# Mutating a nanobody against a phage tail assembly chaperone-like protein

The target was a phage tail assembly chaperone-like domain-containing protein from Pseudoalteromonas.

Target sequence: MLIDFEYNGKKYMHFDTEQEWPEFTAEQKEQIIDLALFADIRAKRNRLLAESDYTQMPDSDLSDSEKLAWVAYRKELRMLPQNYTAATDVIWPISPFDAANK

Starting nanobody, numbered sequentially along the chain: QVQLQESGGGLVQAGGSLRLSCAASERISSLESMGWFRQAPGREREFLAQISDIGGRTYYAESVKDRTTISRDNAKNTVYLEMNNLNADDTGIYFCAATRRVYSTREELYDYWGQGTQVTVSS

However plausible they look, all structures and binding effects here were computed, not measured.

## Step 1: Arg101Gly/Tyr103Gly

Arg101Gly/Tyr103Gly sent predicted binding sharply downward from the starting design. In the binder's CDR3, Arg101 had rested on target Ile91 and Tyr103 on target Thr88. With glycines there, no reliable complex emerged. Losing both side chains and loosening the loop could each have contributed.

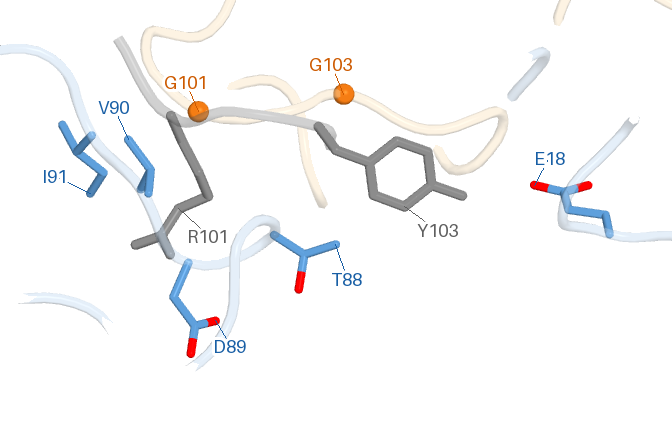
Arg101Gly/Tyr103Gly near target Thr88 and Ile91, with old side chains gray, new ones orange and target residues blue. Only one of the repeated predictions is pictured each time, with dashes for its possible hydrogen bonds; the text counts only contacts that most of the models share.

## Step 2: Arg27Tyr/Ser30Asn/Ile54Lys

Arg27Tyr/Ser30Asn/Ile54Lys was a predicted setback, and its binding geometry was uncertain. Binder Arg27 had only grazed the target, Ser30 had hydrogen-bonded to target Asp98, and Ile54 in CDR2 had lain against target Asp40, Ile41 and Lys44. A new lysine beside target Lys44 may have been repelled, though that mutation was not isolated.

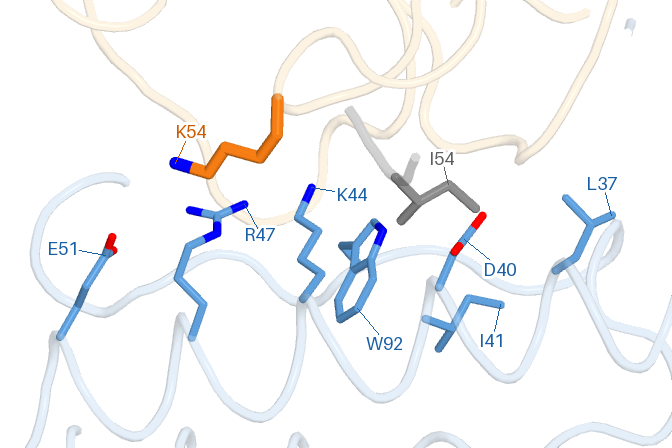
Ile54Lys, overlaid on the earlier pose, near target Asp40, Ile41 and Lys44.

## Step 3: Ile54Lys/Gly55Asn/Tyr103Gly

For Ile54Lys/Gly55Asn/Tyr103Gly, the computed call was strongly unfavorable. The binder could not be placed with confidence. Its Gly55 had merely skimmed target Asp40, so the likelier costs were giving up Ile54's hydrophobic packing and Tyr103's contact with target Thr88. The starting design remained the running best.

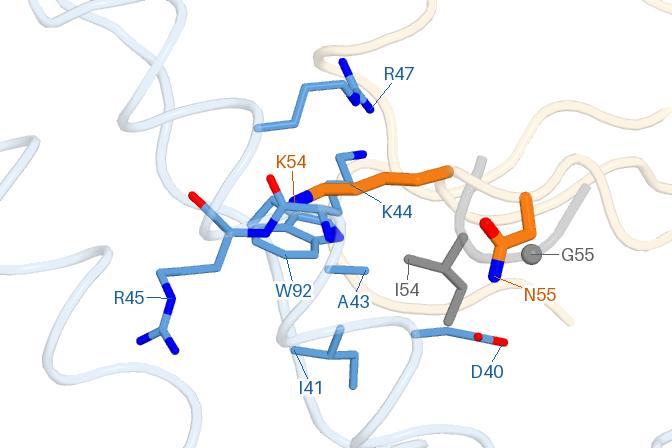
Ile54Lys/Gly55Asn, overlaid on the earlier pose, near target Asp40, Ala43 and Lys44.

## Step 4: Ile28Leu/Tyr59Phe/Val102Ile

The expected effect of Ile28Leu/Tyr59Phe/Val102Ile was stronger binding, making this the running best. In CDR1, Leu28 reached target Asp98, whereas isoleucine had lacked a lasting contact. Binder Ile102 kept valine's contact with target Ile41 and backbone hydrogen bond to target Val90, while shifting some packing from Val90 to Thr88. Binder Ser30 gained a backbone hydrogen bond to target Asp98, and Tyr112 met target Lys102.

Those gains apparently outweighed two losses: binder position 59 left target Met1, and Asp53 dropped its salt bridge to target Lys44.

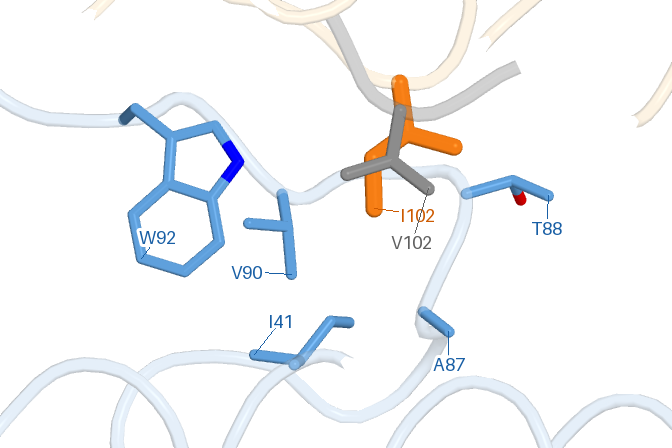
Val102Ile among target Ile41, Thr88 and Val90.

## Step 5: Ser30Met/Tyr103Leu/Leu109Phe

Ser30Met/Tyr103Leu/Leu109Phe favored binding in the model and was carried forward. Met30 gave up serine's side-chain hydrogen bond to target Asp98, kept the backbone one, and spread across target Ile94, Asp98 and Lys102. A flexible nonpolar chain plausibly suited this patch, since even charged residues offer carbon atoms to pack against. Binder Leu28 also picked up target Phe97 and Lys102, although Arg27 now sat near the like-charged target Arg47.

Leu103 covered target Thr88 as tyrosine had, and position 109 stayed off the interface. No mutation could be credited alone.

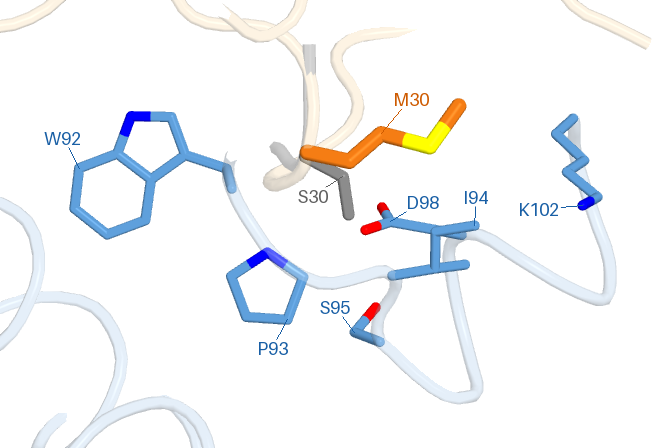
Ser30Met beside target Ile94, Asp98 and Lys102.

## Step 6: Glu32Asn/Ile102Phe

With Glu32Asn/Ile102Phe, predicted affinity fell steeply. Asn32 still hydrogen-bonded to target Trp92, but glutamate's salt bridge with target Lys44 became an ordinary hydrogen bond. Phe102 touched target Asp40 and Thr88 in addition to Leu37 and Ile41, while binder Leu28 lost target Phe97 and Lys102. The missing charge, a bulky ring shifting the binder, or both could have been responsible.

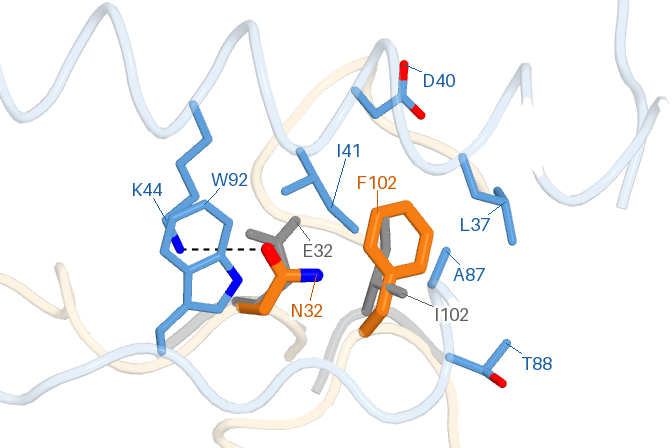
Glu32Asn/Ile102Phe with target Leu37, Ile41, Lys44 and Trp92.

## Step 7: Arg57Leu/Arg100Val/Tyr112Asn

For Arg57Leu/Arg100Val/Tyr112Asn, the direction of modelled binding was far downward. Leu57 touched target Leu37 and Asp40 but could not replace arginine's salt bridge to the latter. Binder Arg100 had lain along target Ile91 and Ile94 and hydrogen-bonded to the target's Trp92 backbone; valine hardly reached that stretch. Position 112 lost only a faint contact, so the arginines seemed the greater losses.

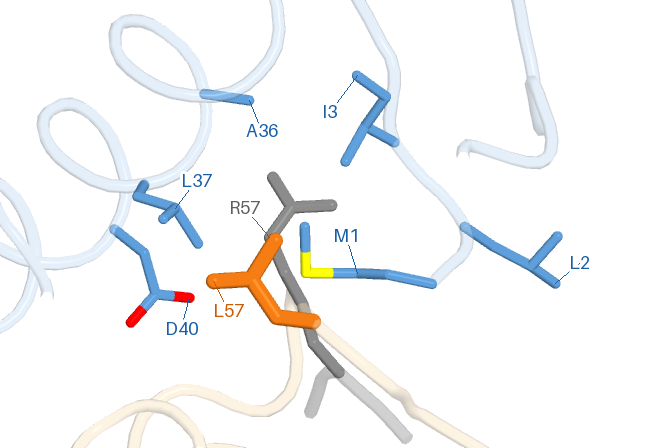
Arg57Leu near target Met1, Leu37 and Asp40.

## Step 8: Ser29Met/Thr58Phe

Ser29Met/Thr58Phe was a major setback in the predictions. Met29 kept the backbone hydrogen bond to target Lys44 but lost serine's contacts with target Asp98 and Leu48, and neighboring Leu28 came away from target Phe97 and Asp98. Position 58 just brushed target Met1 either way, suggesting that the long methionine had displaced CDR1.

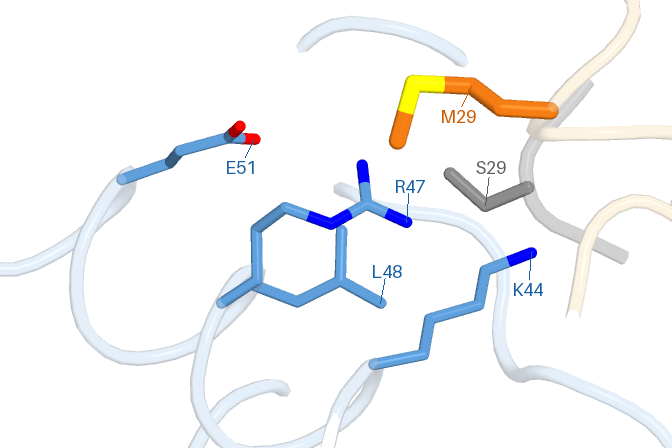
Ser29Met, with the old binder overlaid on the new pose, near target Lys44, Arg47 and Leu48.

## Step 9: Met30Ser/Gly55Phe/Arg101Ala

The predicted verdict on Met30Ser/Gly55Phe/Arg101Ala was very unfavorable, with no dependable bound structure. It removed the methionine covering target Ile94 and Lys102 and added bulk near target Asp40. It also truncated binder Arg101, which by now formed a salt bridge with target Asp89 and contacted target Thr88 and Ile91. Any of these could have mattered.

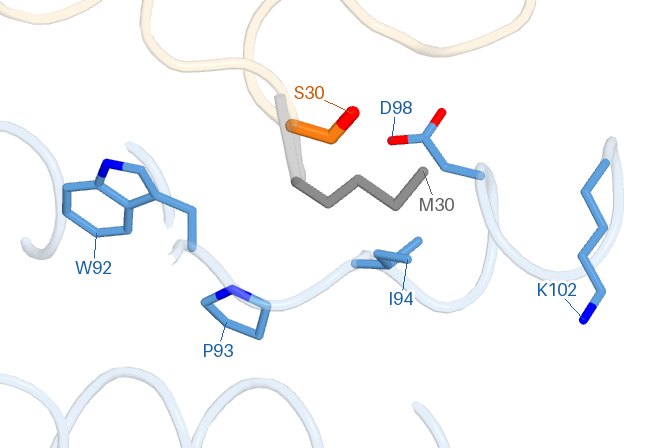
Met30Ser beside target Ile94, Asp98 and Lys102.

## Step 10: Glu26Ala/Ser29Asn/Arg101Lys

Glu26Ala/Ser29Asn/Arg101Lys was expected to leave binding about the same, and the running best stood. Asn29 kept serine's contacts and added a hydrogen bond to target Ser95. Lys101 held on to target Thr88 and Ile91 but lost the Asp89 salt bridge, and Ala26 shed only marginal contacts. Either the changes were all minor or they offset one another.

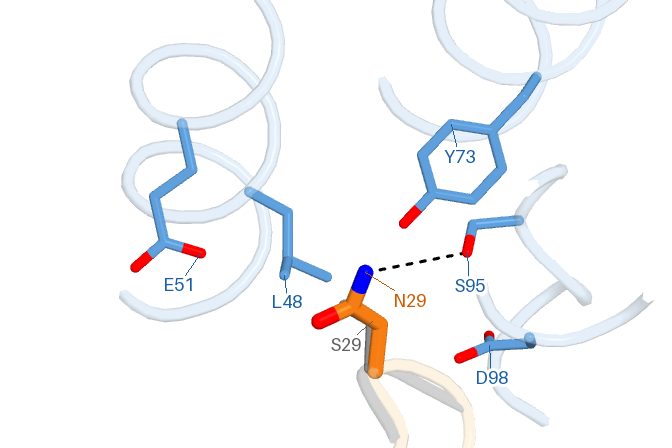
Ser29Asn among target Leu48, Ser95 and Asp98.

## Step 11: Arg27Pro/Glu32Asp/Arg57Gln

Arg27Pro/Glu32Asp/Arg57Gln heavily disfavored modelled binding, leaving no trustworthy pose to inspect. Neutral Gln57 could not reproduce the salt bridge to target Asp40. Pro27 removed the charge near target Arg47 but may have distorted CDR1, and Asp32 shortened the acid paired with target Lys44. This step could not separate their effects.

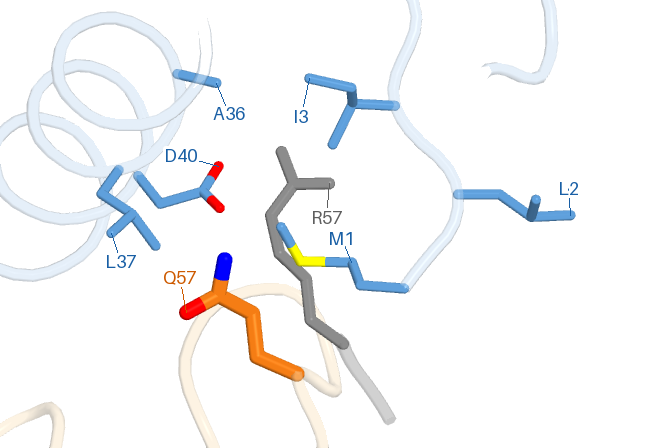
Arg57Gln near target Met1, Leu2 and Asp40.

## Step 12: Ser29Gly/Ile54Val/Ile102Leu

With Ser29Gly/Ile54Val/Ile102Leu, computed affinity was roughly preserved, and the mutations were not kept. Gly29 lost target Leu48 but retained the backbone hydrogen bonds, which need no side chain. Val54 still sat against target Asp40 and Lys44. Leu102 stayed on target Leu37 and traded target Ile41 for Thr88. Similar aliphatic residues appeared interchangeable at binder positions 54 and 102.

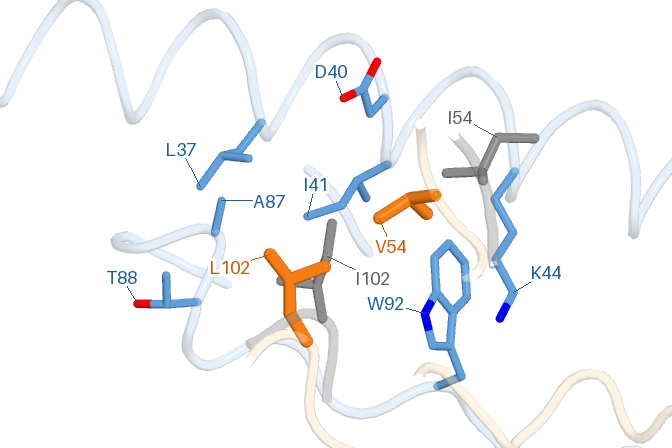
Ile54Val/Ile102Leu with target Leu37, Asp40, Lys44 and Thr88.

## Step 13: Arg101Lys/Leu103Asn

Arg101Lys/Leu103Asn drove predicted binding steeply downward, and the complex could not be modelled convincingly. Binder Arg101 had paired with target Asp89, and Leu103 had covered target Thr88. Since Lys101 was tolerated in step 10, suspicion fell on the polar Asn103. That reading also fitted the poor results of both Gly103 variants.

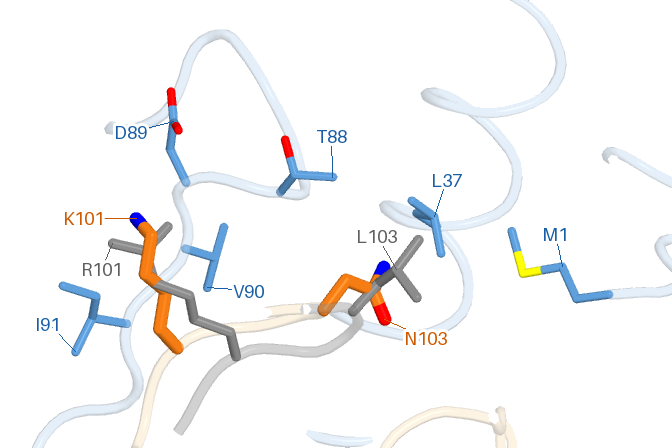
Arg101Lys/Leu103Asn near target Thr88, Asp89 and Ile91.

## Step 14: Leu28Phe/Ser29Asn/Gly55Glu

Leu28Phe/Ser29Asn/Gly55Glu came out as a computed setback. Binder Leu28 had nestled against target Phe97, Asp98 and Lys102, whereas phenylalanine only grazed Asp98, and binder Met30 lost its packing there too. Glu55 brought a negative charge close to target Asp40. Asn29 kept serine's contacts, so poor ring fit and charge repulsion were the likelier causes.

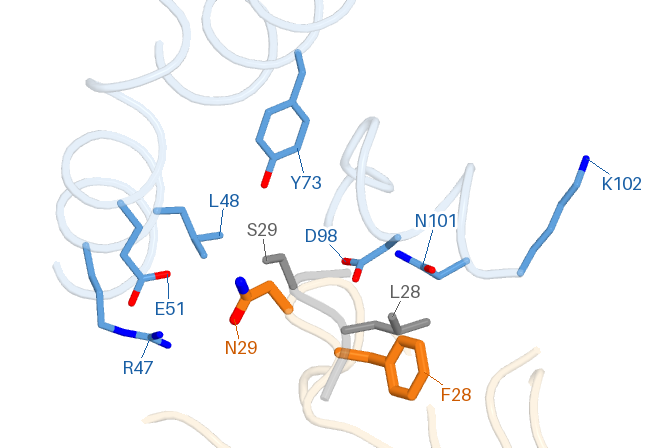
Leu28Phe/Ser29Asn near target Leu48, Asp98 and Lys102.

## Step 15: Arg27Tyr/Glu32Asp

For Arg27Tyr/Glu32Asp, the predicted call was favorable, and it became the running best. Tyr27 hydrogen-bonded to target Arg47, replacing a close approach of positive charges. Asp32 kept glutamate's salt bridge to target Lys44 and its hydrogen bond and packing with target Trp92. The contacts pointed to position 27, although it was not tested alone. Both mutations had appeared in losing combinations, in steps 2 and 11, so a poor group result need not condemn each member.

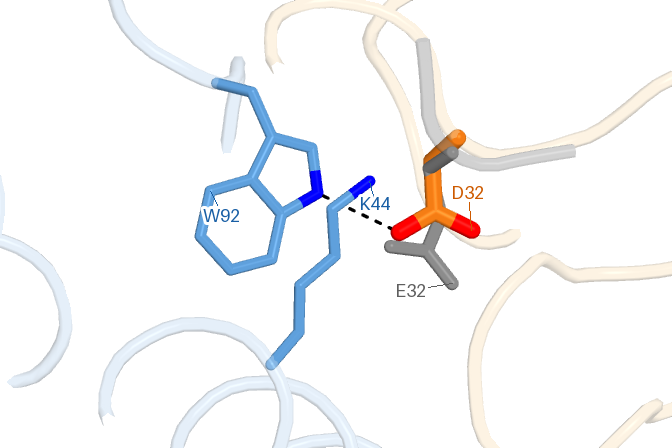
Glu32Asp with target Lys44 and Trp92.

## Step 16: Asp53Trp/Arg57Lys

The expected effect of Asp53Trp/Arg57Lys was weaker binding, so it was dropped. Binder Asp53 had formed salt bridges with target Lys44 and Arg47, while tryptophan found no stable contact. Lys57 kept the bridge to target Asp40 and touched target Ile3, but lost the hydrogen bond to the target's Leu2 backbone. Binder Tyr27 also released target Arg47. Removing the acid from this basic patch was plausibly the main cost.

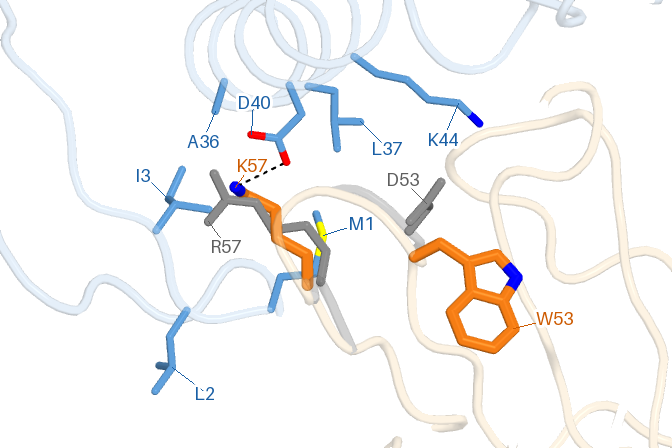
Asp53Trp/Arg57Lys near target Met1, Leu2, Asp40 and Lys44.

## The final design and what the target wants

The best design came from step 15 and was predicted to bind far better than the start. It carried Arg27Tyr/Ile28Leu/Ser30Met/Glu32Asp/Tyr59Phe/Val102Ile/Tyr103Leu/Leu109Phe.

Final sequence: QVQLQESGGGLVQAGGSLRLSCAASEYLSMLDSMGWFRQAPGREREFLAQISDIGGRTFYAESVKDRTTISRDNAKNTVYLEMNNLNADDTGIYFCAATRRILSTREEFYDYWGQGTQVTVSS

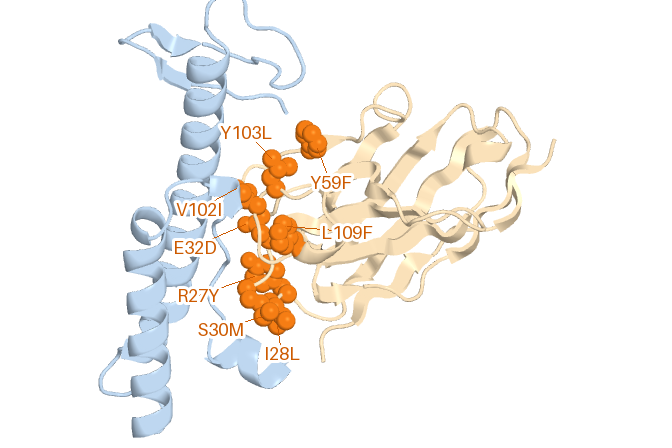
The final complex, with the target pale blue, the binder pale orange and side chains differing from the start as orange spheres.

Because mutations came in groups, the preferences at single positions remain inferences. Along the target helix, the predictions favored matched charges: acids at binder positions 32 and 53 facing target Lys44, Arg57 facing target Asp40, and a neutral hydrogen-bonding Tyr27 beside target Arg47.

They also favored nonpolar packing of moderate size: binder Leu28 and Met30 on the target's Ile94 to Lys102 stretch, aliphatic residues at 54 and 102 against the helix, and leucine or tyrosine at 103 over target Thr88. Binder Arg100 and a long basic residue at 101 held the target segment from Thr88 to Ile94, while a compact residue at 29 preserved CDR1's backbone hydrogen bonds.

The predictions argued against removing the charges at binder positions 32, 53 or 57, placing like charges together through Lys54 or Glu55, adding bulk at 28, 29, 55 or 102, and shortening CDR3's contacting side chains to glycine, alanine or asparagine.